# A helical minibinder against localization factor PodJL

Localization factor PodJL is a bacterial protein, and the sequence used here may represent a single domain of it. The site was a largely helical surface, with tyrosines and polar side chains flanking a patch of leucines. Every structure and binding outcome described here was computed rather than measured.

Target sequence: MNISIKKWLFYVMISHIFVVNSVMAQSTQDGLNAYQAENFEKAVKILTPLAENGDTRAQSTLGVIYYNGKGVIEDIDKAYVLFSRAASSGDIDAQFNLANLFLYDPALPVEVEDRDKEAVRWFLHAARQGHADAQYHLGLLLMAGTGVTRNTEEAYLWIHKAALQEHKGAQIFLGEYDE

Starting binder, 75 residues: MSQKIQSIAGEVPAEVAHEYDDELDDDDKGGLFEALRNAARKIDPDAEEDEIAEELEEAAEEFLEELEEEEEEEE

The two are predicted to dock like this:
């Protein structure tokens, strides 16, 4: 096989990789746009194969769809699996949503020994990345000593960080909300 | 549980803690959050926002009444 054929095969390979990546990025955005437009049946159709292939935003968004039963029958177990995958891949919104499942949802399958500790762990991951709702909830958990040793000084530090991002609940909690 | 319940469950503790700030110390604010979390876990996932808010506000009122009774007994 001569040099010309090797260059051709390399070019074909590069072109295929570029086209596949471009198509997958476009398809994910199309699914997210469908979700934002509240076209949930279209969003599910687009996002399901993407989530199965490991697209983190597709997993996170599809998890929300199944959690709320929008355009599908509500499926908390599927939402949990989708959020868990996305959260483990670093998706901040999925980390927040997974923490809320552990904290609030009594129907969640019993897979962990201490749900409150799991909620704190995932809120902390999201809070450290600047997620304002997670910072606020982590603060409330520290105030209560839920899943974590009670620490009101640290609680106020997290709530203050959320308030600096104009989180309404945090601003109200601190008496700093102006409207 | 729906995202409506989660959203309202986050706002009610802040509103109550602010409104009753002179009456609630930090321990009481923690207790308030736990009372509201326990109430939120029992709400019908299909409840409308008005029903969710009413149930959580009722749980907050029960907590505040219980706290007032404890304070009177300590006097």
């Amino acid at each position: 096989m001569n040099i010309s054929i090797k260059k051709w095969l390399f070019y074909v390979m590069i072109s295929h990789i570029f086209v596949v990546n471009s198509v997958m990025a476009q398809s994910t955005q199309d699914g997210l746009n469908a979700y934002q437009a509240e076209n949930f049946e279209k969003a599910v159709k687009i996002l399901t194969p993407l989530a199965e292939n490991g697209d983190t935003r597709a997993q996170s968004t599809l998890g929300v769809i199944y959690y709320n039963g929008k355009g599908v029958i509500e499926d908390i177990d599927k939402a949990y699996v989708l959020f868990s995958r996305a959260a483990s891949s670093g998706d901040i919104d999925a980390q927040f949503n997974l923490a809320n499942l552990f904290l609030y949802d009594p129907a969640l399958p019993v897979e962990v020994e201490d749900r409150d500790k799991e909620a704190v762990r995932w809120f902390l991951h999201a809070a450290r990345q600047g997620h304002a709702d997670a910072q606020y909830h982590l603060g409330l958990l520290l105030m209560a000593g839920t899943g974590v040793t009670r620490n009101t000084e640290e609680a106020y530090l997290w709530i203050h960080k959320a308030a600096l991002q104009e989180h309404k609940g945090a601003q109200i909690f601190l008496g700093e909300y102006d409207e | 549980m729906s995202q409506k319940i989660q959203s309202i469950a986050g706002e009610v503790p802040a509103e109550v803690a602010h409104e009753y700030d002179d009456e609630l110390d930090d321990d009481d604010k923690g207790g308030l959050f736990e009372a509201l979390r326990n109430a939120a876990r029992k709400i019908d996932p299909d409840a409308e926002e008005d029903e969710i808010a009413e149930e959580l506000e009722e749980a907050a009122e029960e907590f505040l009444e219980e706290l007032e009774e404890e304070e009177e007994e300590e006097e």

The binder began with two helices against the site. Helix 1 ran from target Tyr67 toward Ile172 and Phe173, while helix 2 crossed target Tyr156, Leu140 and Tyr104. Each design was made from the working design, the best so far, and compared with it.

## The two binder helices

The first design, p.Gln6Ile/p.His18Asn/p.Glu34Val, ranked better than the start and became the working design. In helix 1, Ile6 gave up the glutamine's hydrogen bond to target Tyr67, kept target Asn100 and added packing on target Tyr104, a natural partner for a nonpolar side chain. Asn18 lay against target Ile172, as the histidine had. In helix 2, Val34 lost the glutamate's hydrogen bond to target Thr146 and only grazed that region. No single change could be credited.

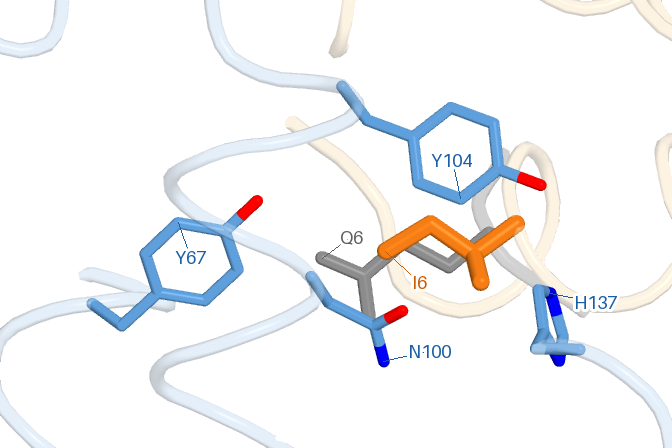
The p.Gln6Ile change near target Tyr67, Asn100 and Tyr104, with the old side chain gray, the new one orange and target residues blue. Only one of the repeated predictions is pictured each time, with dashes for its possible hydrogen bonds; the text follows the consensus of the predictions, so the two can differ.

The predicted effect of p.Glu15Val, in helix 1, was positive, and it was carried forward. The glutamate had merely brushed target Ile172, and the valine made no lasting contact. The pose shifted, however: binder Ile5 settled against target Tyr67, Asn100 and Leu101, while binder Met1 let go. Local contacts did not explain the gain.

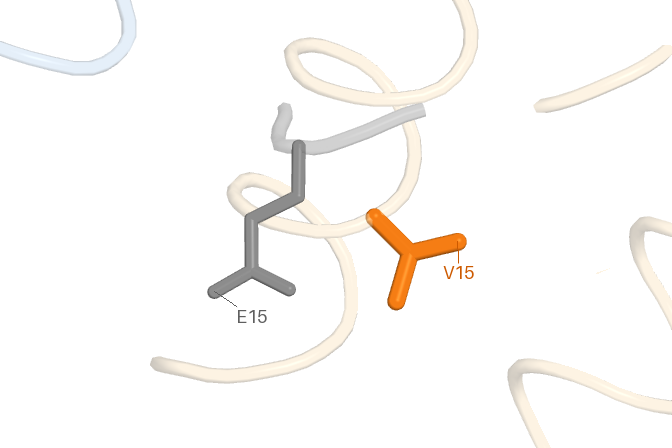
The p.Glu15Val change, with the old binder laid onto the new pose and no target residue close enough to draw.

With p.Phe33Val, the design ranked far worse and was dropped. From helix 2, the phenylalanine had covered target Leu140, Leu141 and Thr146; with valine, no binding pose could be predicted with confidence. The ring probably served as a hydrophobic anchor, filling a space that the short, branched valine could not reach across.

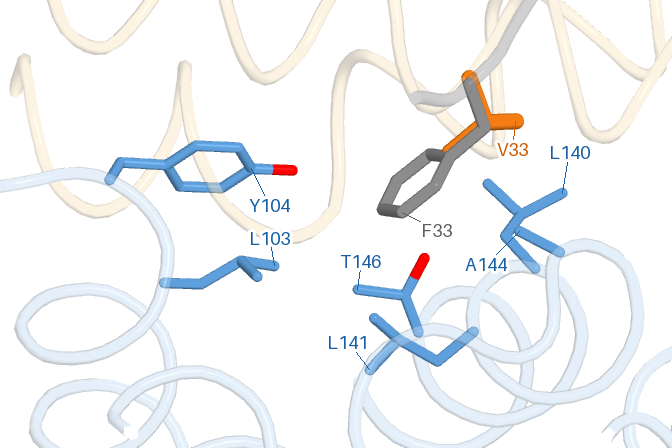
The p.Phe33Val variant laid onto the earlier pose, near target Leu140, Leu141, Ala144 and Thr146.

The change p.Pro13Ile was computed to be strongly favorable and joined the working design. The proline in helix 1 had rested on target Tyr136 and His137, with a backbone hydrogen bond to the tyrosine. Isoleucine packed on target Leu140 instead. The pose moved again: binder Gly10 took over the bond to target Tyr136, Ile6 regained target Asn100 and Tyr104, and Ile5 withdrew. Reaching the leucine patch plausibly helped, as might removing a proline, which cannot donate a helical backbone hydrogen bond.

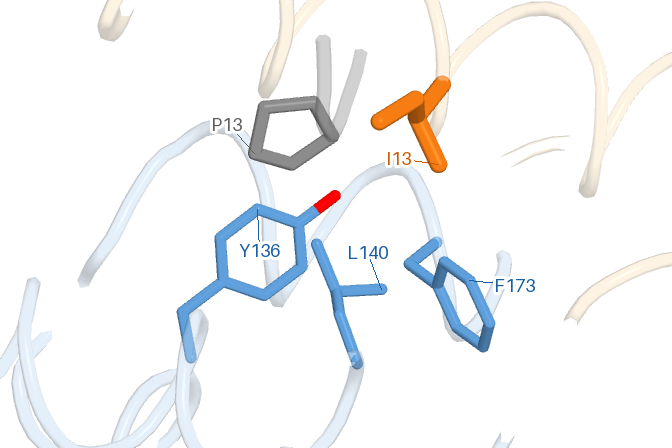
The p.Pro13Ile change near target Tyr136, Leu140 and Phe173, with the old binder laid onto the new pose.

## Around target Arg150, Lys168, Tyr104 and Met143

Lengthening an acid in helix 2, p.Asp27Glu, left the ranking about level and was not kept. The glutamate still lay against target Arg150 but lost the aspartate's salt bridge, suggesting that this ion pair contributed little.

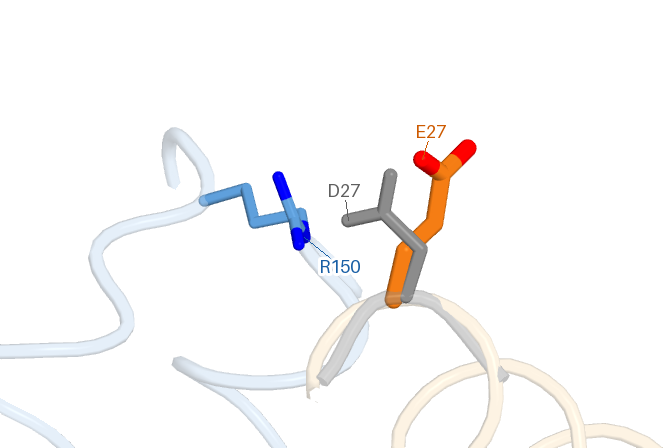
The p.Asp27Glu change beside target Arg150.

The combination p.Glu11Ile/p.Ala14Gly/p.Asp27Glu also had a neutral predicted effect and was set aside. In helix 1, Ile11 traded a salt bridge with target Lys168 for packing on that lysine and Ile172. Gly14 largely lost the alanine's contacts with target Gly169, Ile172 and Phe173, while binder Ile13 and Lys29 picked up that phenylalanine. Glu27 again made no salt bridge. New packing may have offset the losses.

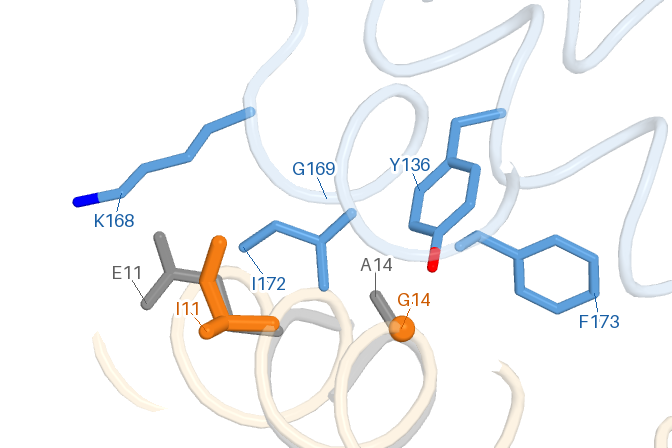
The p.Ala14Gly and p.Glu11Ile changes near target Lys168, Gly169, Ile172 and Phe173.

For p.Ile6Phe/p.Glu11Lys/p.Asn38Asp, the predicted effect was negative, so the working design stood. Phe6 added target Tyr67 to the isoleucine's partners. Lys11 lost contact with target Lys168, as expected for like charges, and position 38 in helix 2 had no stable target contact either way. Binder Arg37 also lost its hydrogen bond to the backbone of target Leu103. Charge repulsion or the bulkier ring could have been responsible, but neither was tested alone.

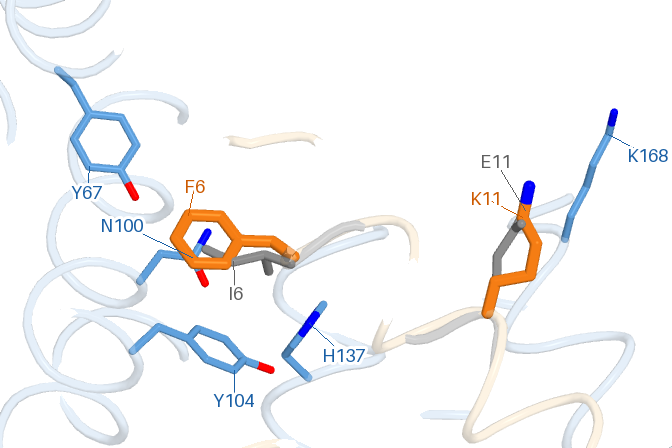
The p.Ile6Phe and p.Glu11Lys changes near target Tyr67, Asn100, Tyr104 and Lys168.

A design with p.Ala9Leu ranked about the same and went no further. The leucine reached from helix 1 to target Tyr104, which the alanine no longer touched consistently, but binder Ala40 and Arg41 lost their packing on that ring. One contact seemed to have been exchanged for others.

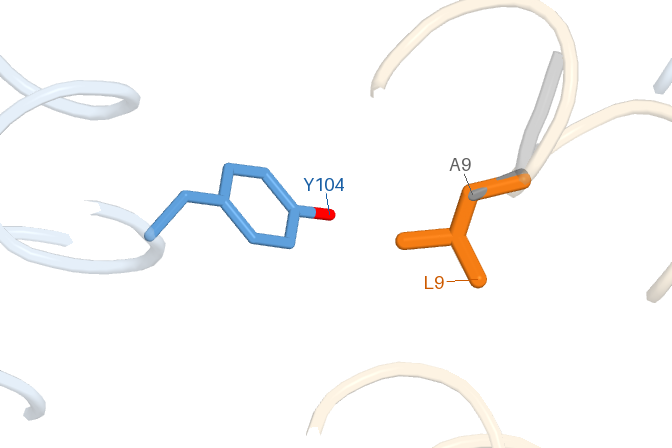
The p.Ala9Leu change beside target Tyr104.

Reversing a charge in helix 2 with p.Lys42Glu was computed to be neutral, and the lysine stayed. Neither side chain engaged the target, consistent with a position outside the interface.

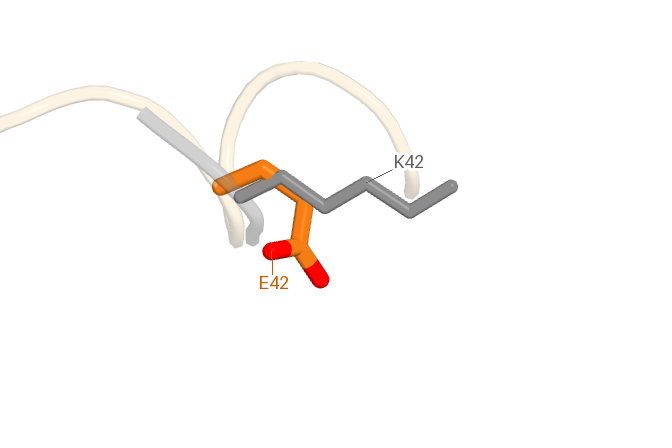
The p.Lys42Glu change, with no target residue near enough to draw.

The change p.Lys29Phe was computed to be unfavorable and was discarded. The lysine in helix 2 had packed on target Met143, and the ring extended this to target Ala144 and Phe173. However, binder Asp26 lost its packing on target Thr152 and its hydrogen bond to target Tyr156, and binder Asn18 left target Ile172. The rigid ring may have gained its contacts by displacing its neighbors.

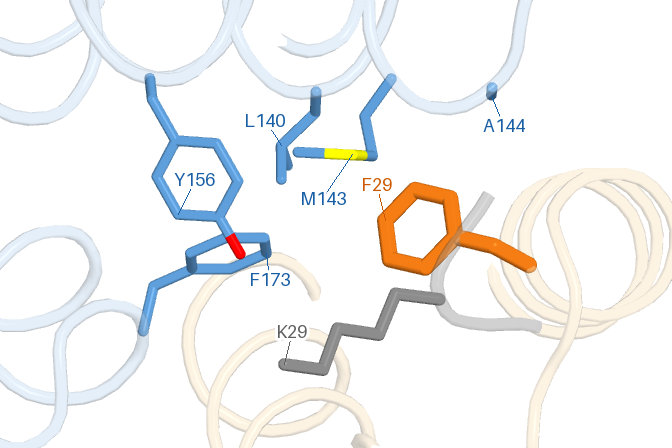
The p.Lys29Phe change among target Met143, Ala144, Tyr156 and Phe173.

## The middle of helix 1

On its own, p.Ala14Gly ranked level with the working design and was not adopted. Without the methyl group, contact with target Gly169, Ile172 and Phe173 became faint, though binder Ile13 again reached the phenylalanine. The alanine's packing was apparently dispensable, or compensated nearby.

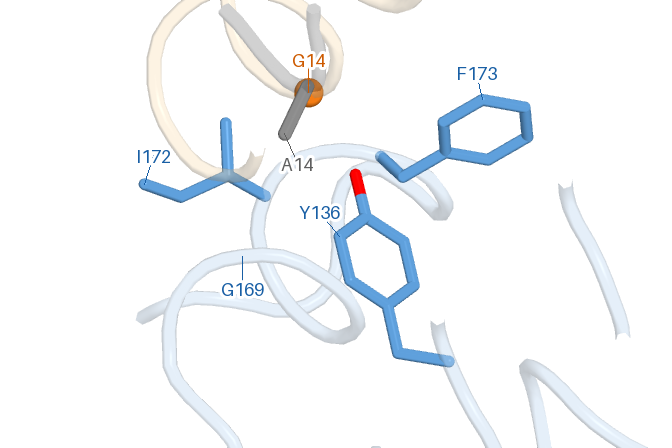
The p.Ala14Gly change facing target Gly169, Ile172 and Phe173.

The predicted effect of p.Glu11Ile/p.Ile13Met/p.Asp22Glu was negligible, leaving the working design as it was. Ile11 touched target Lys168 without the salt bridge, Met13 took the isoleucine's place on target Leu140, and neither acid at position 22 held the target. Binder Lys29 gained a hydrogen bond to target Tyr156, with no net benefit.

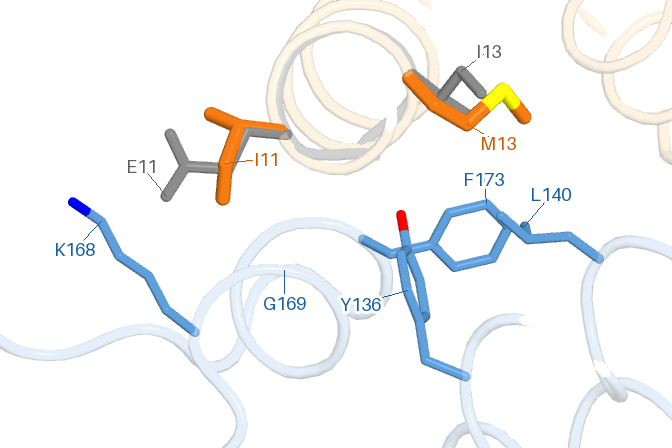
The p.Ile13Met and p.Glu11Ile changes near target Leu140, Lys168 and Phe173.

Taken alone, p.Ile13Met likewise ranked no better or worse, and isoleucine was retained. Both side chains packed on target Leu140. This suggested that the position needed a sizable nonpolar residue compatible with a helix, whether branched or not.

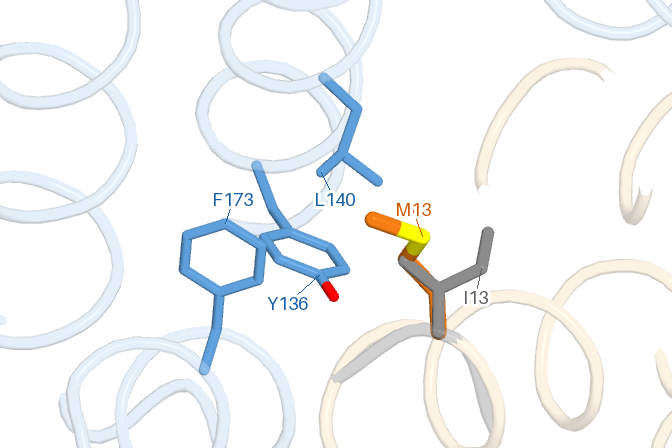
The p.Ile13Met change near target Tyr136, Leu140 and Phe173.

The reversion p.Val15Glu was computed to be neutral and was not taken up. By now the valine packed on target Ile172, and glutamate did the same, although binder Glu11 lost its salt bridge to target Lys168. Valine's earlier advantage thus seemed to depend on context, perhaps on the pose before position 13 changed.

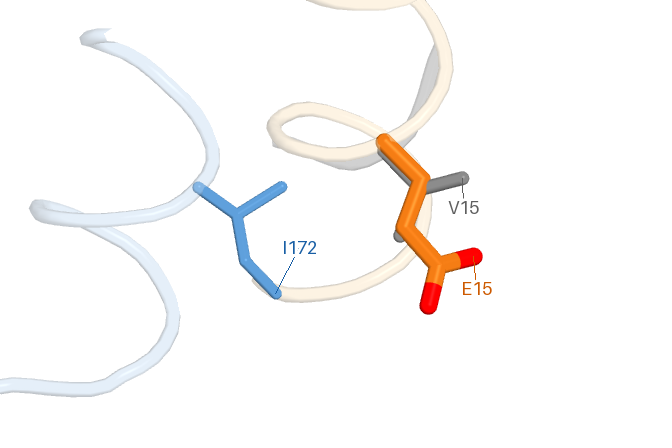
The p.Val15Glu change beside target Ile172.

## The N-terminal loop and helix 1

In the binder's N-terminal loop, p.Ser2Gln made no real difference to the ranking and was left out. Serine had skimmed target Tyr67 and Asn68, whereas the longer glutamine packed on the tyrosine and hydrogen-bonded to it. A bond from a potentially mobile terminus may offer little over bonding to water.

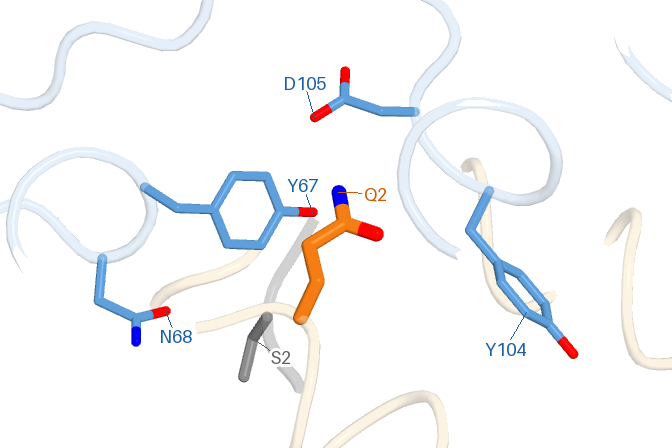
The p.Ser2Gln change near target Tyr67 and Asn68.

For p.Gln3Asn/p.Val15Phe/p.Asp27His, the predicted effect was again neutral, and none was kept. The shorter Asn3 lost the glutamine's packing on target Tyr67 and its hydrogen bond to target Asn97. Phe15 hardly met target Ile172, and His27 stayed against target Arg150 without a salt bridge. Tolerance of all these losses suggested that the contacts were secondary.

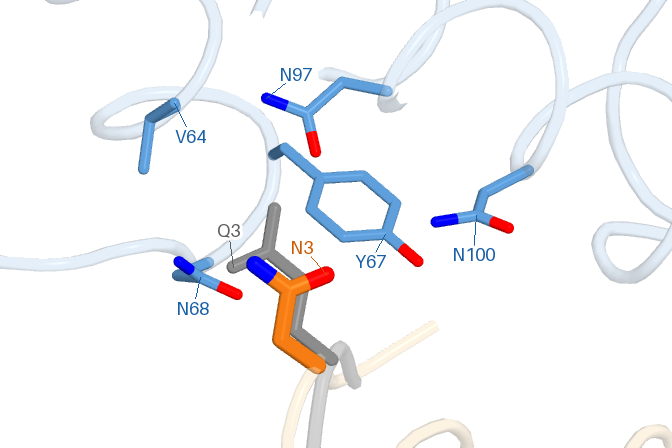
The p.Gln3Asn change near target Tyr67, Asn68 and Asn97.

The design with p.Gln3Asp/p.Ala14Ile/p.Val15Glu ranked far worse and was rejected. Asp3 stayed on target Tyr67 but hydrogen-bonded to target Asn68 instead of Asn97. Ile14 kept target Gly169 and Ile172 but lost Phe173, and Glu15 had no persistent contact. Binder Gly10 lost its bond to target Tyr136, and binder Glu11 left target Lys168. Since Glu15 alone had been tolerated, a plausible reading was that isoleucine crowded a space suited to alanine or glycine and pushed the helix away. The new charge at position 3, or the combination, could not be excluded.

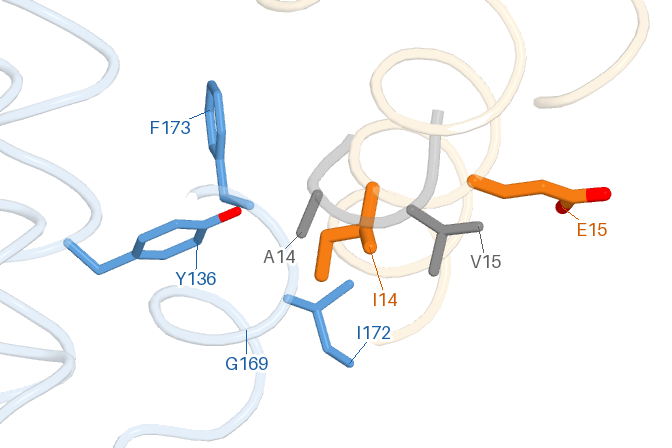
The p.Ala14Ile and p.Val15Glu changes near target Tyr136, Gly169, Ile172 and Phe173.

With p.Glu11Tyr, the ranking was essentially unchanged, and glutamate remained. The tyrosine gave up the salt bridge to target Lys168 and packed on target Ile172, apparently an even trade of charge pairing for nonpolar contact.

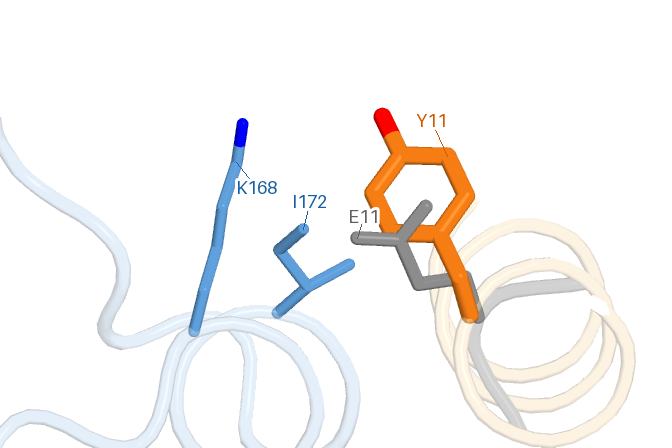
The p.Glu11Tyr change near target Lys168 and Ile172.

## What the site asks of a binder

The best design overall carried p.Gln6Ile/p.Pro13Ile/p.Glu15Val/p.His18Asn/p.Glu34Val. It ranked far better than the start, and its interface was predicted with confidence.

Final binder: MSQKIISIAGEVIAVVANEYDDELDDDDKGGLFVALRNAARKIDPDAEEDEIAEELEEAAEEFLEELEEEEEEEE

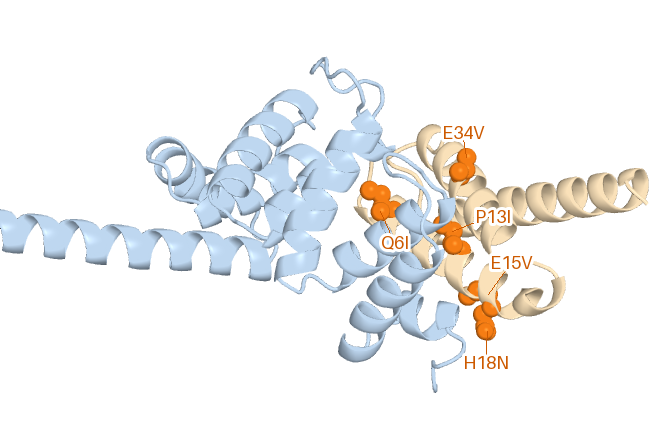
The whole final complex, with the target pale blue, the binder pale orange and side chains that differ from the start as orange spheres.

The predictions favored covering the target's leucine patch from both helices, with phenylalanine at binder position 33 on Leu140 and Leu141, and isoleucine or methionine at position 13 on Leu140. They were consistent with a small residue at position 14, facing target Gly169, and with isoleucine at position 6 against target Asn100 and Tyr104, though the latter was never isolated. The favored model also retained binder Asp26 bonded to target Tyr156, Gly10 to target Tyr136, and Arg37 to target Leu103 and Asp116, none of which was changed directly.

The salt bridges to target Arg150 and Lys168 appeared optional, and extra contacts from binder positions 2 and 9 brought no predicted gain. The predictions argued against valine at position 33, proline at 13 and phenylalanine at 29. More tentatively, from combined changes only, they cautioned against bulk at 14 or aspartate at 3, and against phenylalanine at 6 or a lysine at 11 facing target Lys168.